Student: The target is an L27 domain-containing protein from Bacteroidota.

Target sequence: MKNLLKLHEAIAVVLLNKPKRTANTEEIAKEINKRGLYKRKDGKPLPAYQIMMRSKLNNGRYAYQFEYLKGDRVKLG

Starting minibinder: QSLLELLGIDEEEIEDDIAYMQEAVKEGKTPEEAVAFLKDSESMRRLGAAIFEEVKREAKKGPSSPRDLAKKFIKTVDGDPELLAAIAQ

The two are predicted to dock like this:
């Protein structure tokens, strides 16, 4: 069964309810896993580095949807 | 067997990995430096190193999108049982 949300959408859902639409990657991953907003194909918890990769990179498909800040914090762009 | 099934990941994750490694190559990182953040997954570290080398090789040919390289990389690995086994151990 495919996820209802893509990963970048799950990140956005989490950030919309945070102060200044900002949170760190560990916090985002923890909430995504707790709420089941996005599930890996292998069923393992989503690690924080995948949040970093999807939110930090501006040379990929999801460029500029997020602002990556010092201390591994992600702001909805 | 396929790379994506054995690692439990999707093609977009490979795209992210490629985009990350393109930046790591531009920054002059060694393969070891580029994969150091993957402390808890030997298979993802091996995947990252393999992607780093592919990205480095492809960069000499000109710019390529992560999407195009992901498809090419997956096809290459899926067609090479020894390489697939080395990554997915």
């Amino acid at each position: 069964m495919k996820n209802l949300l893509k990963l970048h959408e799950a990140i956005a859902v989490v950030l919309l309810n945070k102060p200044k639409r900002t949170a760190n990657t560990e916090e985002i991953a923890k909430e995504i896993n707790k709420r089941g907003l996005y599930k890996r194909k292998d069923g393992k918890p989503l690690p924080a580095y995948q949040i970093m990769m999807r939110s930090k990179l501006n040379n990929g498909r999801y460029a500029y949807q997020f602002e990556y800040l010092k201390g591994d914090r992600v702001k909805l762009g | 067997q396929s790379l994506l099934e054995l690692l439990g990941i999707d093609e977009e994750e490979i795209e992210d990995d490629i985009a990350y490694m393109q930046e790591a190559v531009k920054e002059g990182k060694t393969p070891e430096e580029a994969v150091a953040f993957l402390k808890d997954s030997e298979s993802m570290r091996r995947l990252g190193a393999a992607i780093f080398e592919e990205v480095k090789r492809e960069a000499k040919k000109g710019p390529s999108s992560p999407r195009d390289l992901a498809k090419k990389f997956i096809k290459t690995v899926d067609g090479d049982p020894e390489l697939l086994a080395a990554i997915a151990q």

All structures and outcomes here are model predictions, untested by experiment. Would ordering D16L give me a better binder than I have now?

Tutor: No, it is predicted to bind far worse than the reference, meaning the best design so far. In the binder's second helix, D16 packs against the target's M53 and R54 and forms a salt bridge with R54. Leucine cannot pair with that charge, which may be why the variant has no reliable bound structure.

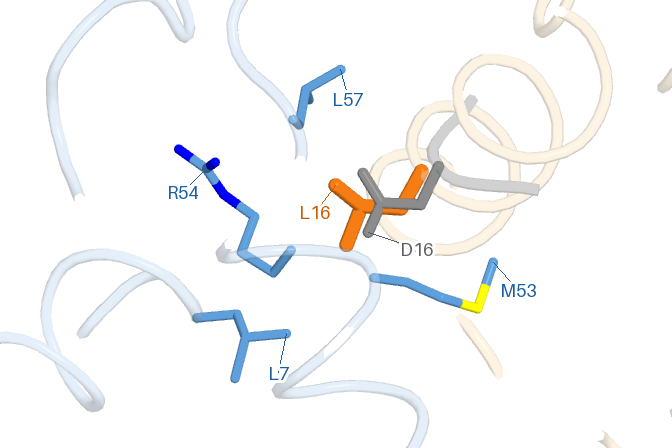
D16L beside the target's M53, R54 and L57, with the old side chain gray, the new one orange and target residues blue. The close-ups each come from a single predicted structure, whose polar contacts are dashed; the discussion ignores those that don't recur across predictions.

Student: Is binding preserved, improved or reduced following G8R, E13T, E15D and A19T together?

Tutor: Greatly reduced, the prediction says. The binder's loop residue G8 only grazes the target's R40, K41 and D42. In helix 2, E13 pairs with the target's R40 and hydrogen-bonds to Q50, E15 pairs with R61, and A19 rests on L57 with a backbone hydrogen bond to N59. The variant cannot be placed with confidence. Adding positive charge and removing or shortening acids may suit this basic surface poorly, but no single edit can be blamed.

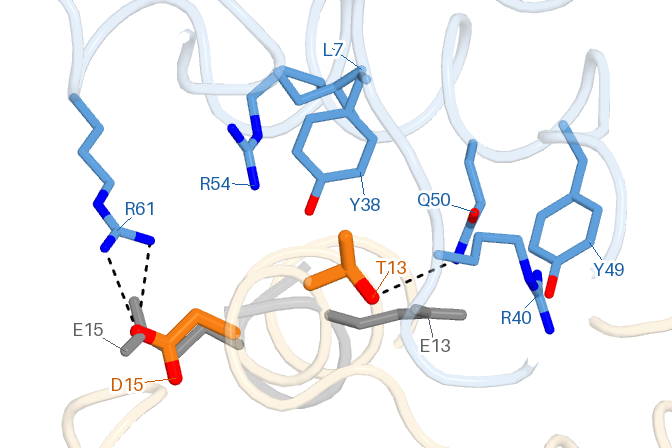
E13T and E15D with the target's R40, Q50, R54 and R61.

Student: Is the D17F variant a stronger binder than the reference?

Tutor: Yes, it is predicted to be much stronger. D17, in helix 2, hardly reaches the target's M53, whereas phenylalanine packs against both M53 and Y49. Covering that hydrophobic patch seems to outweigh losing the salt bridge between the binder's E13 and the target's R40. This variant becomes the reference.

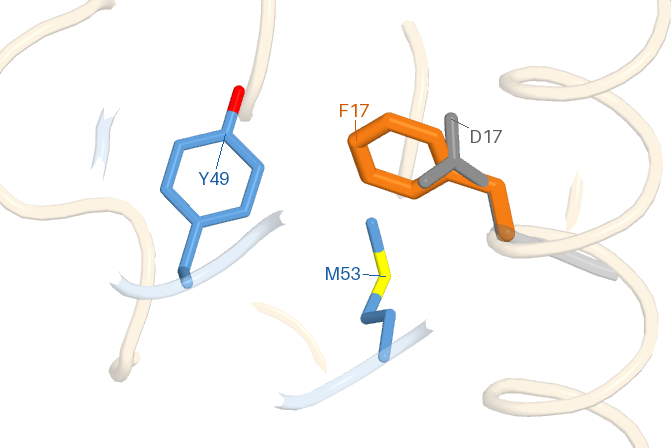
D17F with the target's Y49 and M53.

Student: Can I order A86K without worrying about losing binding?

Tutor: Yes, binding is expected to hold steady. Neither residue makes lasting contact with the target from this spot in helix 6. A backbone hydrogen bond appears elsewhere, between the binder's L7 and the target's R40, but brings no clear benefit. The edit is not kept.

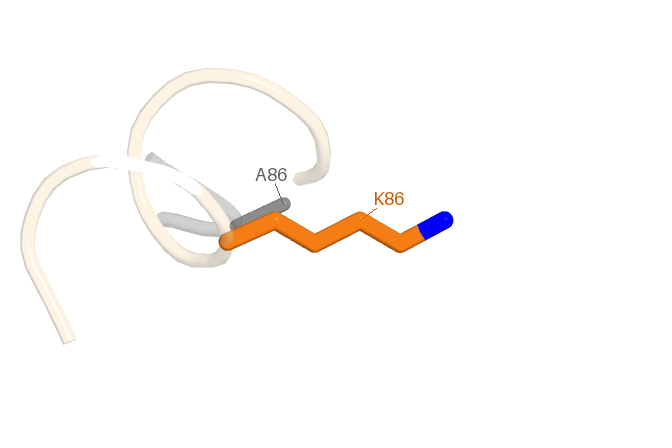
A86K, with no target residue close enough to draw.

Student: Following A59S, how does the binder compare with the reference?

Tutor: It is predicted to bind comparably. Neither alanine nor serine engages the target from this position in helix 4, so the added hydroxyl probably matters little. The reference stays.

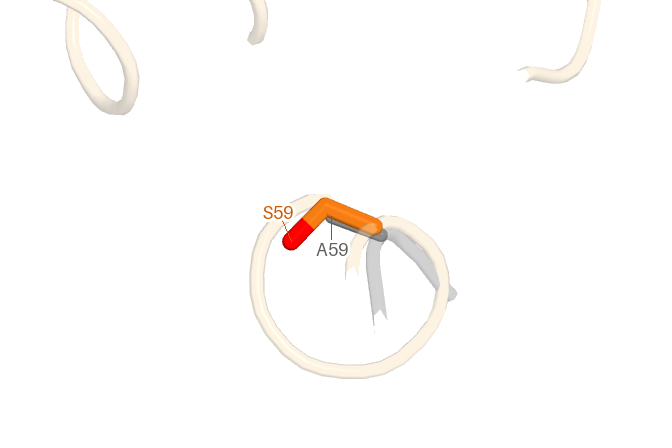
A59S, with no target residue near enough to show.

Student: Would ordering E12G give me a better binder?

Tutor: No, a far worse one by prediction. From helix 2, E12 forms salt bridges with the target's K6, R54 and R61, packs against R61 and Y62, and hydrogen-bonds to Y62. Glycine retains only a faint touch on R54. The likely cost is leaving that positive cluster without its acidic partner, and glycine may also loosen the helix.

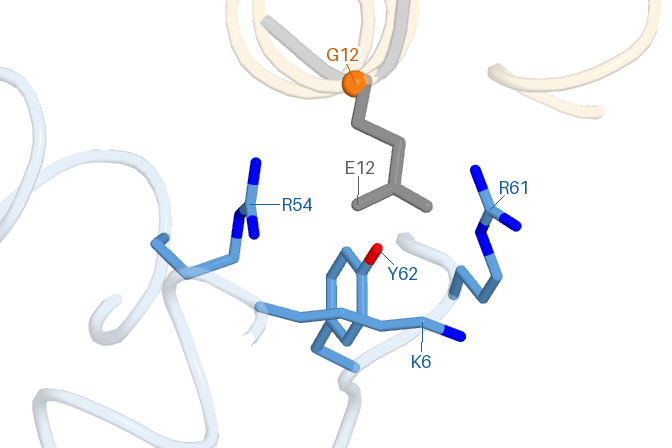
E12G with the target's K6, R54, R61 and Y62.

Student: Does A36S preserve, improve or reduce binding?

Tutor: Predicted binding is preserved. This helix 3 position has no stable contact with the target before or after the small change, which is not carried forward.

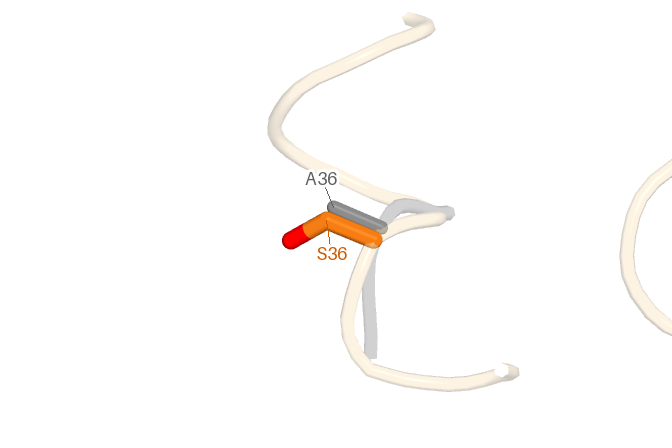
A36S, with no target residue in drawing range.

Student: Is the E23D variant stronger than the reference?

Tutor: No, it is predicted to be weaker. E23, in helix 2, packs against the target's N59, while aspartate only brushes N59 and L57. The charge is unchanged, so the shorter reach is the likely cause.

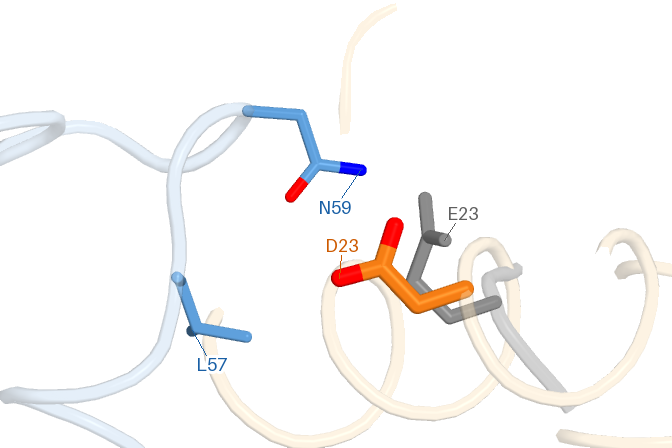
E23D with the target's L57 and N59.

Student: Can I order G8Q, I9Y, E15L and A19Q together without risking binding?

Tutor: No, predicted binding drops sharply. In the binder's loop, Q8 packs on the target's K41 and D42, which glycine only skimmed, while Y9 remains as peripheral as isoleucine. In helix 2, L15 swaps a salt bridge with the target's R61 for packing, and Q19 hydrogen-bonds to R61 in place of alanine's contacts with L57 and N59.

The binder's D16 gains a salt bridge to R61, but its E12 loses those to the target's K6 and R54, along with its packing on R61. Disturbing E12 plausibly explains the drop, though which edit does so is unclear.

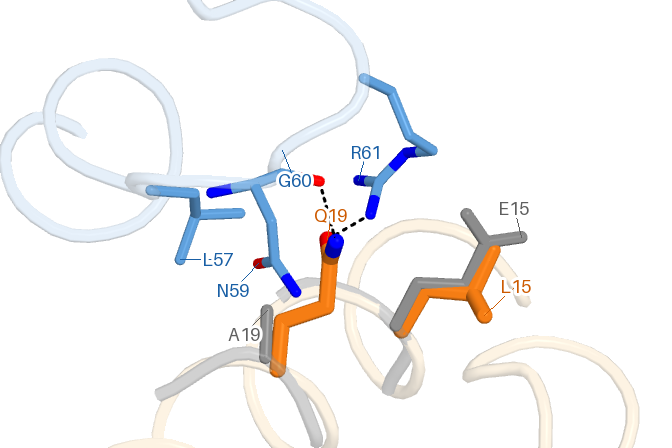
A19Q and E15L with the target's L57, N59 and R61.

Student: Following E13A, L38M, M44H and A59S, how does the binder compare?

Tutor: It is predicted to bind better, and all these edits pass into the new reference. A13 gives up glutamate's hydrogen bond to the target's Q50 and only grazes Q50 and R54. The binder's loop residue M38 packs on the target's Y49, as leucine did. In helix 4, H44 packs against and hydrogen-bonds to Y49, which methionine scarcely reached. S59 still makes no steady contact, and the backbone bond from the binder's L7 to the target's R40 appears again.

Histidine is a plausible contributor, since its ring offers tyrosine both a flat surface and a polar partner. But only A59S has been tried alone, to no clear effect, so the credit stays with the group.

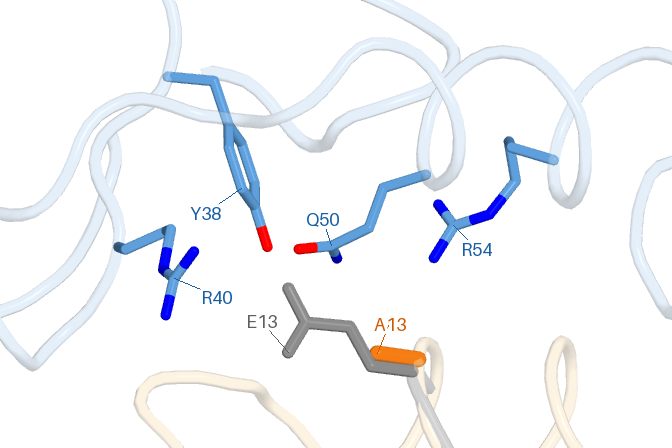
E13A with the target's Y38, R40, Q50 and R54.

Student: Would ordering I9V give me a better binder than I have now?

Tutor: Yes, a better one is predicted, and it becomes the reference. In the binder's loop, isoleucine lightly touches the target's K41 and Q50, and the smaller valine touches just Q50, also lightly. These contacts don't explain the gain.

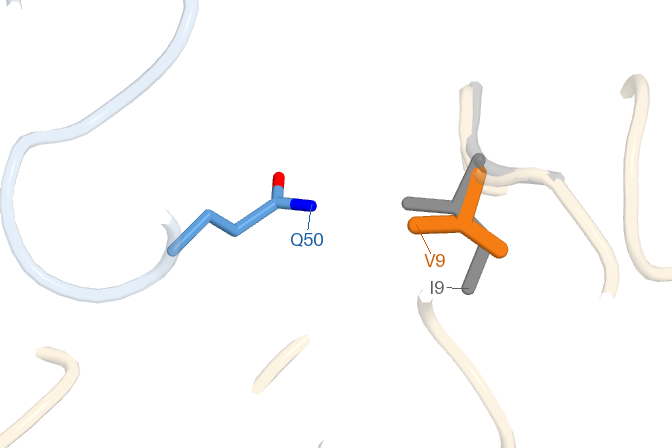
I9V with the target's Q50.

Student: Is binding preserved, improved or reduced following A13P?

Tutor: Heavily reduced, in the prediction. Like alanine, proline skims the target's Q50 and R54, and it also brushes Y38. The losses lie elsewhere: the binder's L7 drops its backbone bond to the target's R40, its F37 comes off M53, and its R67 stops packing on R61. Proline's rigid ring and missing amide hydrogen may distort helix 2 and shift the wider interface.

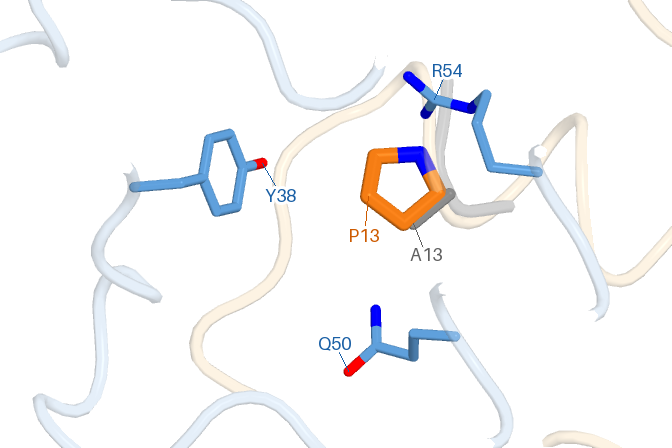
A13P with the target's Y38, Q50 and R54.

Student: Is the A19H variant a stronger binder than the reference?

Tutor: No, it is predicted to be far weaker. A19 now lies just within reach of the target's L57 and N59, and with histidine there is no trustworthy bound arrangement. There may be little room beside that target loop. The variants with threonine or glutamine here fit that idea, although they carry other edits too.

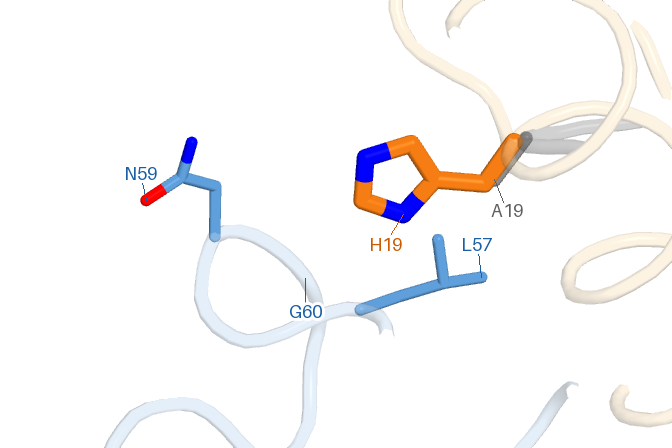
A19H with the target's L57, N59 and G60.

Student: Can I order F37M without worrying about losing binding?

Tutor: Yes, predicted binding stays about level. From a binder loop, F37 packs on the target's Y49, M52 and M53. Methionine keeps Y49 and M52, so a flexible hydrophobic side chain appears sufficient here. With no clear gain, the reference keeps phenylalanine.

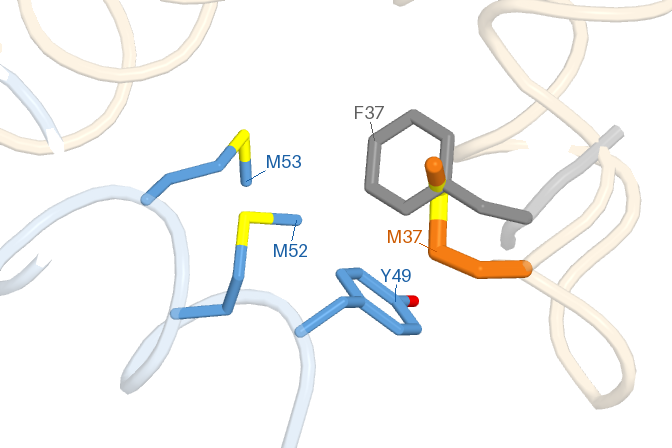
F37M with the target's Y49, M52 and M53.

Student: And following F17M, how does the binder compare?

Tutor: It is predicted to bind far worse. In the current reference F17 packs on the target's M53, and methionine does too, so the contacts alone don't account for the loss. A broad, rigid ring may fit against M53 better than either a flexible chain or the original aspartate.

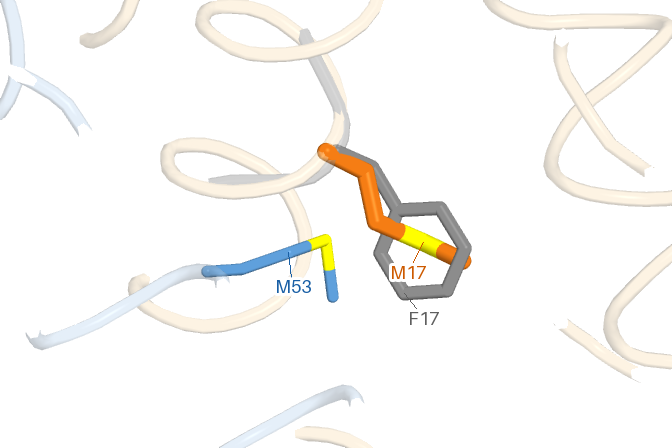
F17M with the target's M53.

Student: Would ordering F17A, M38L, H44G and D78E together give me a better binder?

Tutor: No, the prediction is far worse. A17 still meets the target's M53, with a much smaller side chain. L38 keeps the packing on the target's Y49, but G44 loses histidine's packing and hydrogen bond there. Position 78, in helix 5, has no steady contact with either acid. The binder's E12 also loses its salt bridge to the target's K6, and its R67 no longer packs on R61. Removing the rings at 17 and 44 is a plausible cause, but the edits' effects cannot be separated.

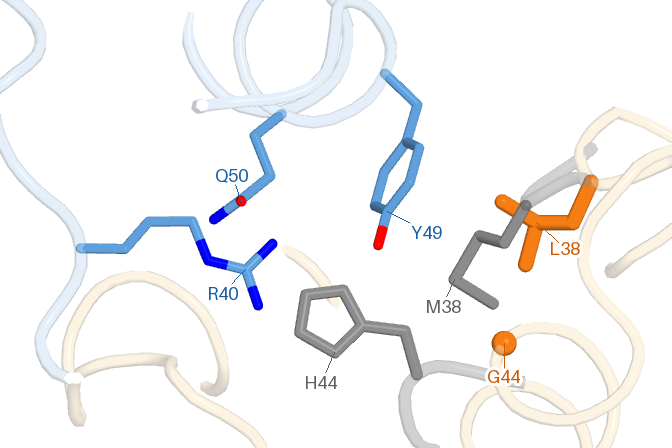
H44G and M38L with the target's R40, Y49 and Q50.

Student: Which design comes out best overall?

Tutor: The one carrying I9V, E13A, D17F, L38M, M44H and A59S. It is predicted to bind far better than the starting design, with a confidently modelled interface.

Final sequence: QSLLELLGVDEEAIEDFIAYMQEAVKEGKTPEEAVAFMKDSESHRRLGAAIFEEVKRESKKGPSSPRDLAKKFIKTVDGDPELLAAIAQ

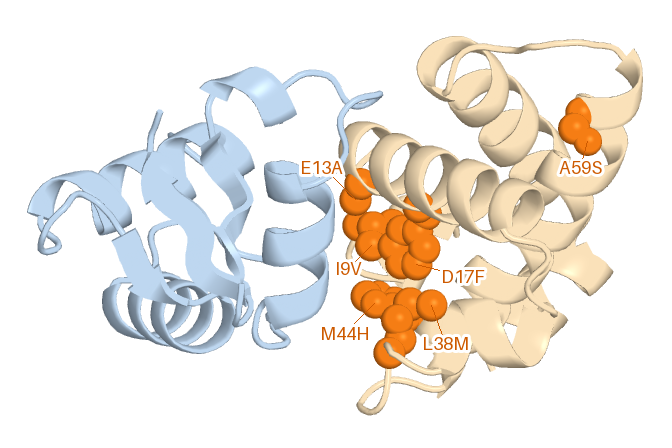
The final complex, with the target pale blue, the binder pale orange and side chains that differ from the start as orange spheres.

Student: What does this target want from a binder?

Tutor: The predictions favor acids facing its basic residues: binder E12 against K6, R54 and R61, and D16 against R54. The binder's E15 also pairs with R61, though it is never edited alone.

They also favor hydrophobic cover over the target's Y49, M52, M53 and L57, supplied by the binder's F17, Y20, F37 and M38. Position 17 does best with an aromatic ring, while 37 accepts methionine. Around the edges, the binder's H44 packs and hydrogen-bonds with the target's Y49, its D10 hydrogen-bonds to Y38, and its backbone at L7 and G8 bonds to R40, though their individual worth is untested. Valine is preferred to isoleucine at binder position 9.

In the binder, the predictions argue against removing the acids at 12 or 16, putting proline at 13, adding bulk at 19 or shortening E23. The edits at 36, 59 and 86, which make no steady contact with the target, leave expected binding essentially unchanged.